# Designing a minibinder against a LIM domain protein

The target is a LIM zinc-binding domain-containing protein from Schistocephalus solidus.

Target sequence: MQTSIAMPDVCAKCGKPFTSGSILSALDKKWHPNCFNCVNCGSSLASQPFHVKDDVPYCPPCWTEKFQPKCSKCGKPIAPDEQYMTYKEKAYHKECFICHRCQGCLAGKQFCIKEGNFYCPECV

Starting binder sequence: MTKEEAIEIFLKLFDEYRKKGKSIDRAIGKAYDDLINGEYGPLMVYGPYKMYFELMEIAFKYVEENQ

Structure prediction before any mutation:
Amino acid sequence: MQTSIAMPDVCAKCGKPFTSGSILSALDKKWHPNCFNCVNCGSSLASQPFHVKDDVPYCPPCWTEKFQPKCSKCGKPIAPDEQYMTYKEKAYHKECFICHRCQGCLAGKQFCIKEGNFYCPECV
Amino acid sequence: MTKEEAIEIFLKLFDEYRKKGKSIDRAIGKAYDDLINGEYGPLMVYGPYKMYFELMEIAFKYVEENQ
Repeated sequence: MQTSIAMPDVCAKCGKPFTSGSILSALDKKWHPNCFNCVNCGSSLASQPFHVKDDVPYCPPCWTEKFQPKCSKCGKPIAPDEQYMTYKEKAYHKECFICHRCQGCLAGKQFCIKEGNFYCPECV
Repeated sequence: MTKEEAIEIFLKLFDEYRKKGKSIDRAIGKAYDDLINGEYGPLMVYGPYKMYFELMEIAFKYVEENQ
């Protein structure tokens, strides 16, 4: 008598067993390809890469749209695929990550912070 | 921080979430979020799509080699 086979594999969305065809493994669960979808737009994630934010999956366009950072200096959005700087939970365009005194670029360089502003070490 | 230092921090965060029981997919997402939105930095983010998927590849390779 086998007691190790108590629970059949079922789709995490619809609860139905897998009969034939592809089975997608994601989020430590198994899914029919048509049951693993972006939580924002409902598009299938079976044949494309996906992002996970707050434990739920998004397709790349929805992830970018919902979580596109805004520059903390100028307030304008940072474009998708644009390189940018993060520091202390804030995002900055590279051209906005500059010394407050001399306006020199600080991206990839050492800098100091004084009264909420960035400075070159020699300008602080 | 350098790209190499960011990868090291990401993998440490990923491993901690894995030990807490998160799936690989969820641990990647949470570790990425902690890396870029947490108290780390300064960090150059080299295209959010590109960086996310490169770190994802690194995480899967790490699992194959160590877990």

All structures and binding outcomes here are computed predictions, not measurements.

## Round 1: I36Y

The binder's I36, in helix 2, only grazes target Y84 and T86. What happens when it becomes tyrosine?

Result: By the model, the variant is far less likely to bind than the starting design. No reliable pose emerges, so it is only a guess that the larger ring lacks room.

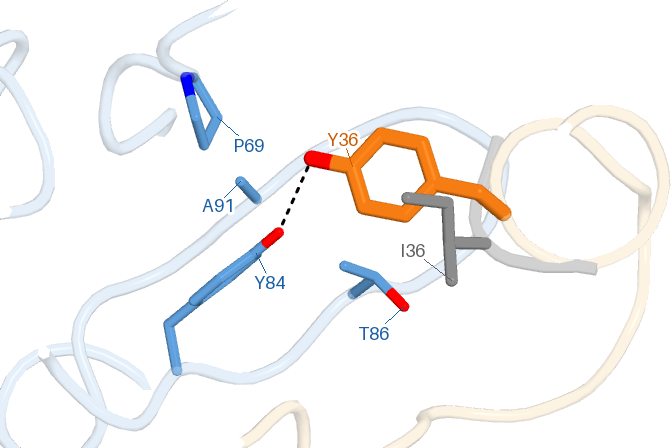
Binder substitution I36Y, with the old side chain in gray, the new one in orange, and target P69, Y84, T86 and A91 in blue. These views use one predicted model apiece and draw its polar contacts as dashes; the text goes by what most predictions agree on, which may be fewer bonds.

## Round 2: S23A

S23, in a binder loop, rests against target L27 and D28. How does alanine fare here?

Result: Predicted binding becomes far less likely, and S23 stays. The model cannot place the variant with confidence. Alanine lacks only the hydroxyl, which may help to shape the loop leading into helix 2.

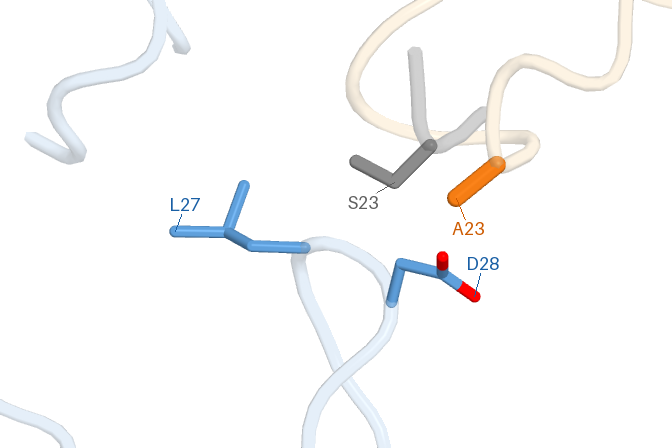
S23A beside target L27 and D28.

## Round 3: G29S

G29, in the binder's helix 2, makes slight contact with target V52. What does serine do in its place?

Result: The model rates this variant less likely to bind, so G29 remains. S29 meets V52 and hydrogen-bonds to its backbone, and binder R26 gains a salt bridge with target D28. However, binder K22 and R26 lose their polar links to target D55, suggesting that even a small side chain shifts the helix.

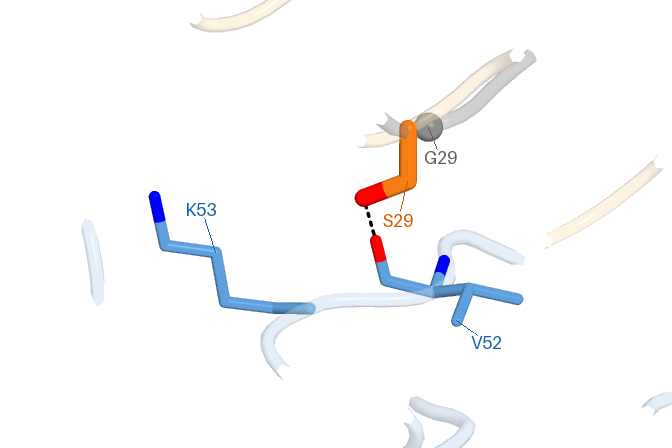
G29S near target V52 and K53.

## Round 4: P48R

The binder's loop residue P48 lies against target W63, D81 and Y84. What follows from a change to arginine?

Result: The variant is more likely to bind, by the model, and becomes the working design. R48 contacts target W63, T64, P69 and Y84, hydrogen-bonds to the backbone of T64 and F67, and forms a main-chain hydrogen bond with P80. Arginine probably helps through its reach and its hydrogen-bond donors, which proline lacks.

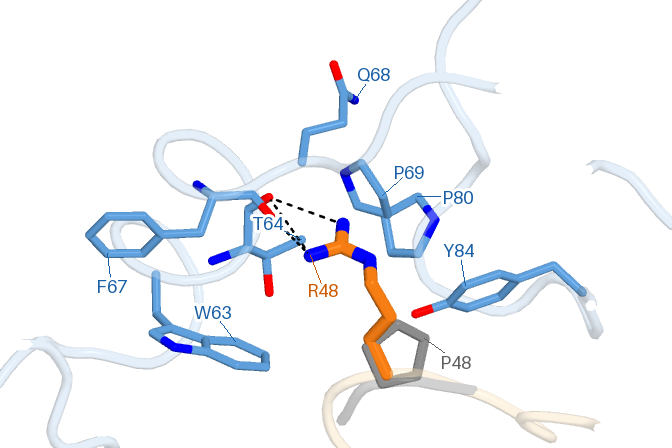
P48R among target W63, T64, F67, P69, P80 and Y84.

## Round 5: R26K

In helix 2, binder R26 touches target L27 and D55, hydrogen-bonds to the D55 backbone and sits near the similarly charged K29. How does lysine compare?

Result: The predicted chance of binding is about the same, and the working design keeps R26. K26 still touches L27 and D55 but makes no hydrogen bond, which suggests that this bond contributes little alone.

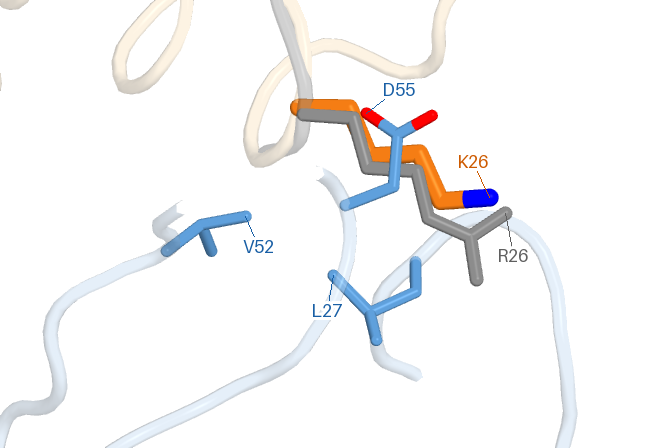
R26K with target L27, V52 and D55.

## Round 6: L43Y

L43, in the binder's strand, pairs its backbone with that of target T86. What is the effect of tyrosine?

Result: Binding is less likely, according to the model, and L43 is retained. Y43 preserves the pairing and adds a hydrogen bond from its backbone to T86, so the contacts do not explain the decline.

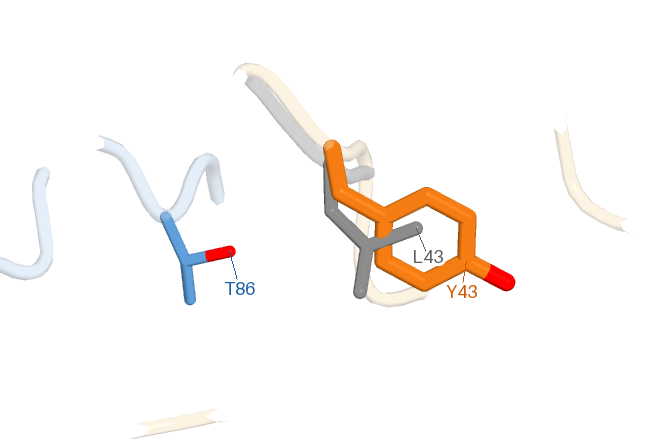
L43Y next to target T86.

## Round 7: G41W

The binder's loop residue G41 brushes target T86 and Y87. What if it becomes tryptophan?

Result: The model finds the variant less likely to bind, and it is set aside. W41 still hardly meets the target, while binder G38 and E39 lose contacts with target E89, and binder Y40 loses its backbone bond to target K88. The loop may need the flexibility or small size of glycine.

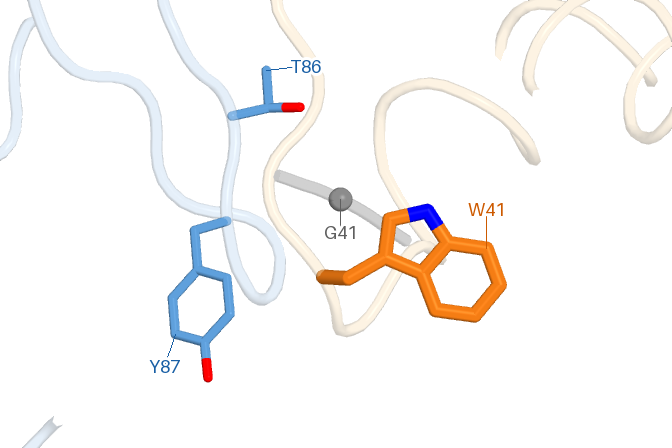
G41W beside target T86 and Y87.

## Round 8: N37A and G47S

Binder N37, in helix 2, lightly touches target K53 and E89, while the binder's loop residue G47 skims target P80, D81 and E82. How do alanine at 37 and serine at 47 fare together?

Result: The pair makes binding more likely in the model, and both substitutions enter the working design. A37 forms a backbone hydrogen bond with E89, while S47 only grazes P80 and D81. The backbone of binder I36 now bonds to target T86, and binder G38 switches from target E89 to K88, which loses its bond to binder Y40. This round alone cannot assign the credit.

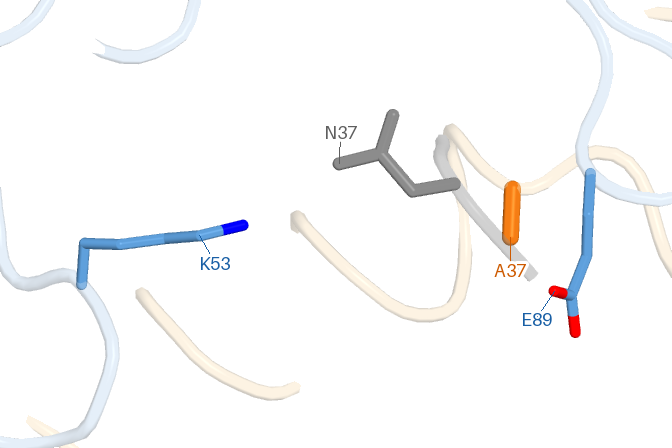
N37A near target K53 and E89.

## Round 9: R48N

The binder's loop residue R48 lies against target W63, P69 and Y84 and bonds to the backbone of T64, F67 and P80. What happens with asparagine?

Result: This variant is predicted to be less likely to bind, so R48 stays. N48 contacts only W63, and binder M44 loses touch with target A107. Asparagine can donate hydrogen bonds but is probably too short to reach the same partners.

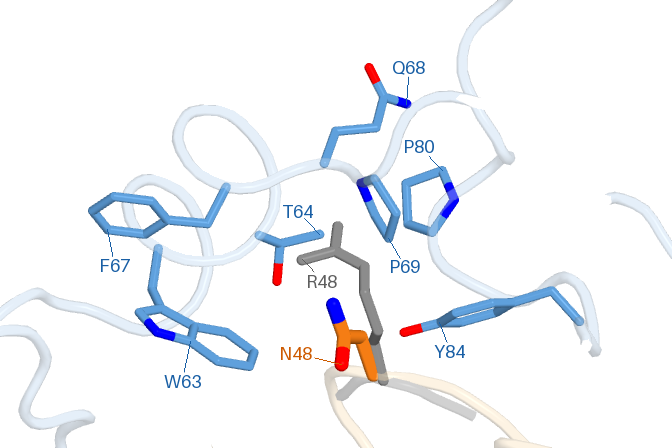
R48N among target W63, T64, F67, P69, P80 and Y84.

## Round 10: Y52F

Y52, in the binder's helix 3, leans on target H51 and hydrogen-bonds to the backbone of V52. How does phenylalanine perform?

Result: The modelled likelihood of binding falls, and Y52 is kept. F52 holds the H51 contact but cannot make the hydrogen bond. Binder K22 and R26 also lose their polar links to target D55, and binder S23 leaves target L27. The hydroxyl may help align this whole side of the interface.

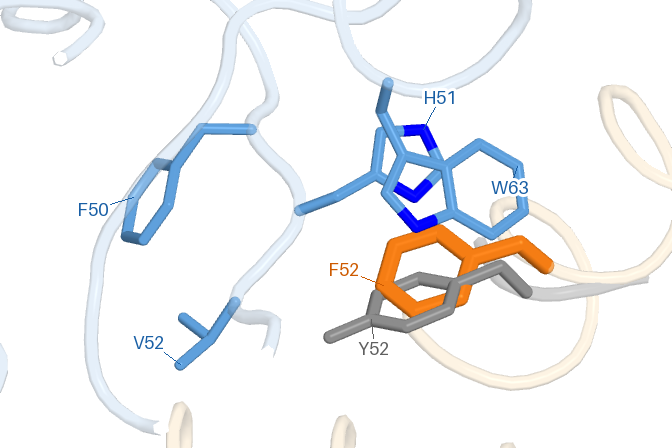
Y52F with target F50, H51, V52 and W63.

## Round 11: Y32M

Binder Y32, in helix 2, sits against target W63. What does methionine do there?

Result: By the model, binding is far less likely, and the working design retains Y32. M32 scarcely reaches W63. Binder K22, S23 and D25 lose contacts with target D55, L27 and F50, respectively, although binder R26 gains a salt bridge to D55 and binder Y46 meets target Q83. A rigid aromatic ring probably braces against tryptophan better than a flexible chain does.

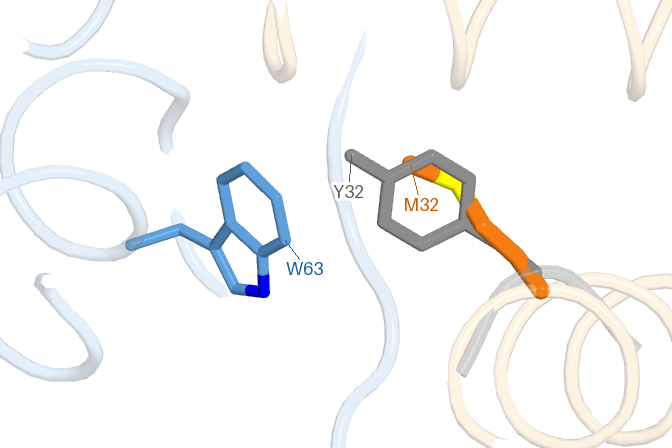
Y32M next to target W63.

## Round 12: D25N and S47E

In helix 2, binder D25 contacts target L27 and F50 and hydrogen-bonds to the L27 backbone. The binder's loop residue S47 just reaches target P80 and D81. What comes of asparagine at 25 with glutamate at 47?

Result: The double variant is far less likely to bind, by the model, and is dropped. It has no dependable pose. Asparagine may accept the backbone hydrogen bond less well, or glutamate may repel D81, but the two effects cannot be separated.

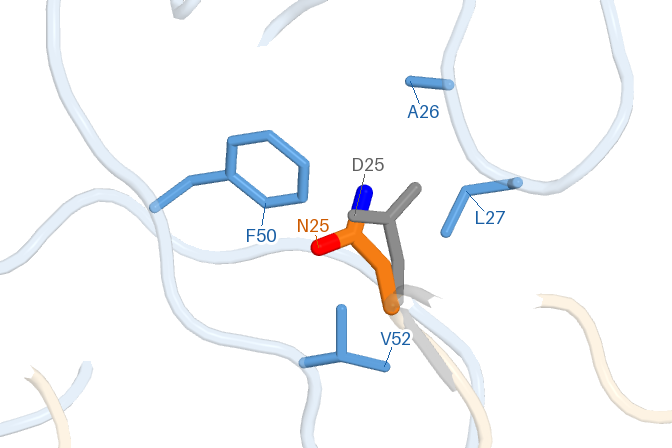
D25N, with the variant laid onto the earlier design's pose, beside target A26, L27, F50 and V52.

## Round 13: L43E

The binder's strand residue L43 shares a backbone hydrogen bond with target T86. How does glutamate fare?

Result: The predicted chance of binding drops sharply, so leucine stays. The model settles on no trustworthy arrangement. Since tyrosine also does worse, the position may prefer an aliphatic side chain, with a charge being especially costly.

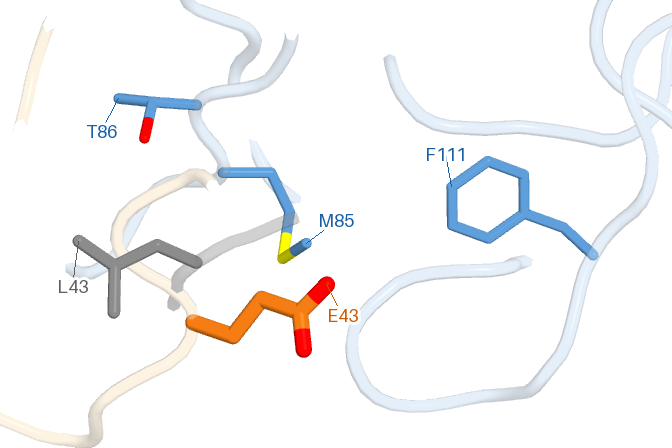
L43E, with the variant superimposed on the earlier design's pose, near target M85, T86 and F111.

## Round 14: S47I

S47, in a binder loop, has only glancing contact with target P80 and D81. What happens when isoleucine replaces it?

Result: The model judges binding far less likely, and S47 remains. The pose is too uncertain to supply contacts. A branched, hydrophobic side chain plausibly fits poorly in a loop beside an aspartate, where glycine and serine are both accommodated.

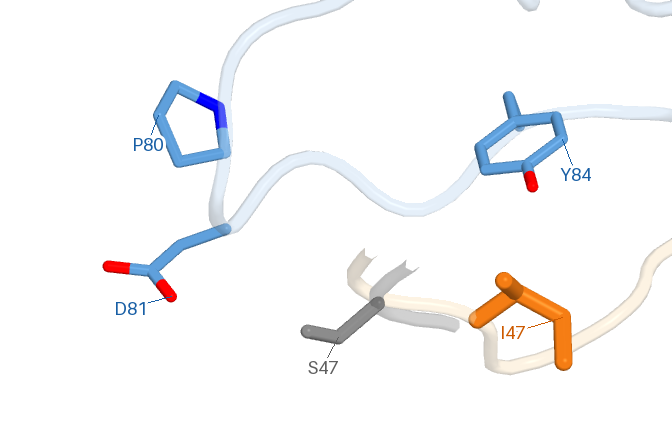
S47I near target P80, D81 and Y84.

## Round 15: A37N

Binder A37, in helix 2, makes a backbone hydrogen bond with target E89. What does restoring asparagine do?

Result: The variant is about as likely to bind in the model, and A37 is kept. N37 only brushes target K53 and E89, and the neighbouring backbone bonds return to their earlier pattern. Because S47 is still present, this points to G47S as the likely source of the gain in round 8.

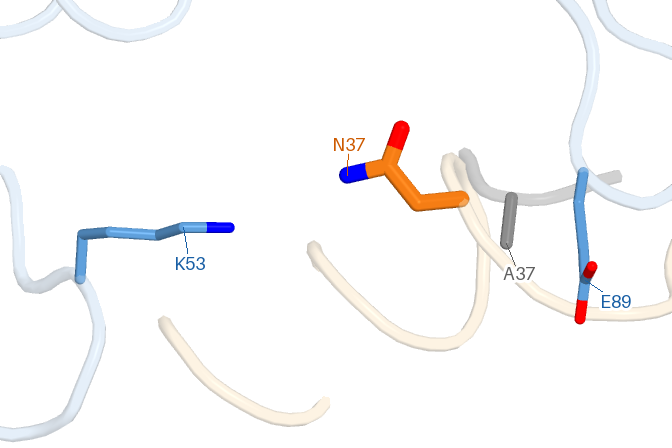
A37N beside target K53 and E89.

## Round 16: R48P

From its loop, binder R48 contacts target W63, P69 and Y84 and the backbone of T64, F67 and P80. How does the original proline fare with A37 and S47 in place?

Result: Proline leaves the design less likely to bind, by the model, so arginine stays. P48 touches target D81 and Y84 but makes none of the hydrogen bonds, and binder D33 comes near the like charge of target D54. As in rounds 4 and 9, the long reach of arginine appears to matter.

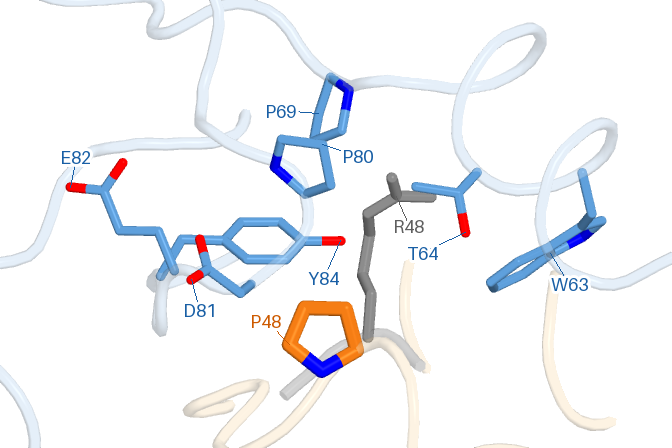
R48P among target W63, T64, P69, P80, D81 and Y84.

## Round 17: G29E and G38A

Binder G29, in helix 2, grazes target V52, and the binder's loop residue G38 shares a backbone bond with target K88. What follows from glutamate at 29 and alanine at 38?

Result: Together they make predicted binding far less likely, and neither is adopted. E29 presses against V52, while A38 keeps the K88 bond and touches target T86 and Y87. Despite other new contacts, binder K22 loses its salt bridge to target D55, and binder S23 parts from target L27 and D28. The resemblance to round 3 suggests crowding at position 29, though G38A may share the blame.

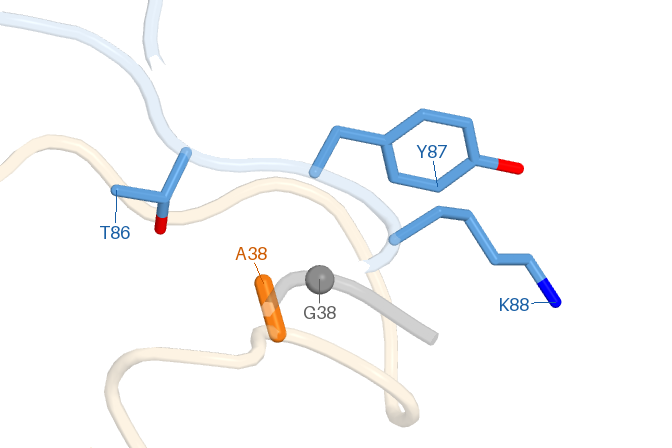
G38A with target T86, Y87 and K88.

## Round 18: Y46F and Y49P

In the loop after the binder's strand, Y46 skims target D81, E82 and Q83, and Y49 rests on target P60. What do phenylalanine at 46 and proline at 49 do?

Result: The model sees essentially no change in the likelihood of binding, and both tyrosines stay. Binder F46 meets target Q83, binder P49 contacts target P80 instead of P60, and binder M44 loses target K94. Either the tyrosines contribute little or opposing effects cancel.

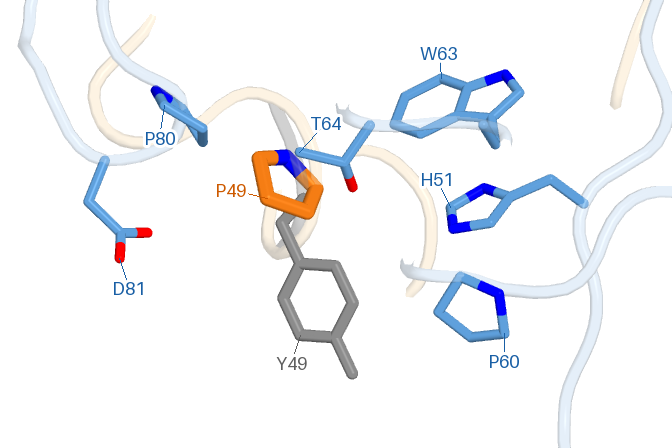
Y49P near target P60, W63, P80 and D81.

## Round 19: Y49R

The binder's loop residue Y49 lies against target P60. What is the effect of arginine?

Result: This variant is more likely to bind, by the model, and becomes the working design. R49 leaves P60 for target P80 and D81, forming a backbone hydrogen bond with the former and a salt bridge with the latter. Proline also reaches P80 in round 18 without a net gain, so the new polar interactions are the probable reason.

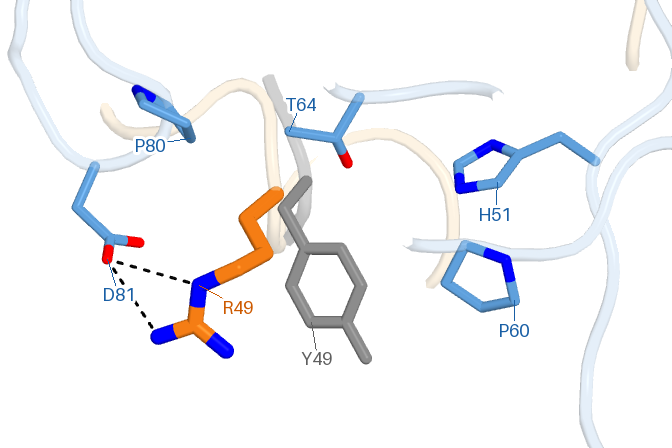
Y49R with target P60, T64, P80 and D81.

## The final design

The best design overall carries N37A, G47S, P48R and Y49R. By the model, it is far more likely to bind than the starting design, and its interface is predicted with confidence.

Final binder sequence: MTKEEAIEIFLKLFDEYRKKGKSIDRAIGKAYDDLIAGEYGPLMVYSRRKMYFELMEIAFKYVEENQ

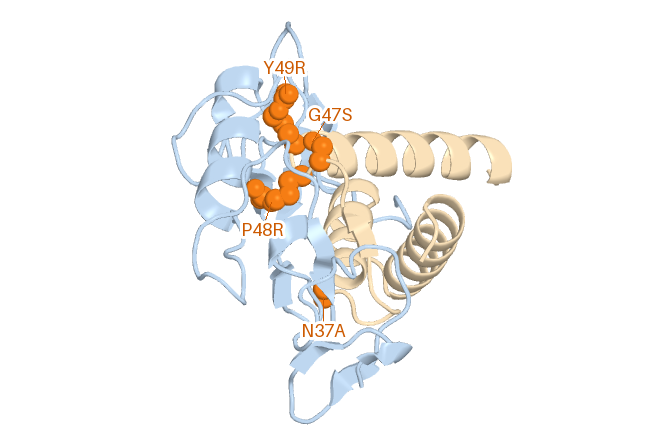
The final complex, with the target in pale blue, the binder in pale orange and the side chains that differ from the start as orange spheres.

## What this target wants from a binder

The predictions favor arginine at binder positions 48 and 49. The first reaches past target W63 and Y84 to the backbone of T64 and F67, and the second pairs with target D81. Beside them, position 47 does best with a small polar serine.

Along the binder's helices, they favor tyrosine at 32, against target W63, and at 52, where the hydroxyl reaches the backbone of target V52. Binder S23 and G29 appear to support the patch where K22, D25 and R26 meet target L27 and D55. Binder L43 and V45 pair with the target strand at T86 and Y84, and leucine is the best residue tried at 43. Lysine at 26 and asparagine at 37 are tolerated.

The predictions argue against large rings at binder positions 36, 41 and 43, a negative charge at 43, isoleucine at 47 and added bulk at 29. They also discourage trading established interactions for a new local contact: several poorer variants lose the salt bridge between binder K22 and target D55.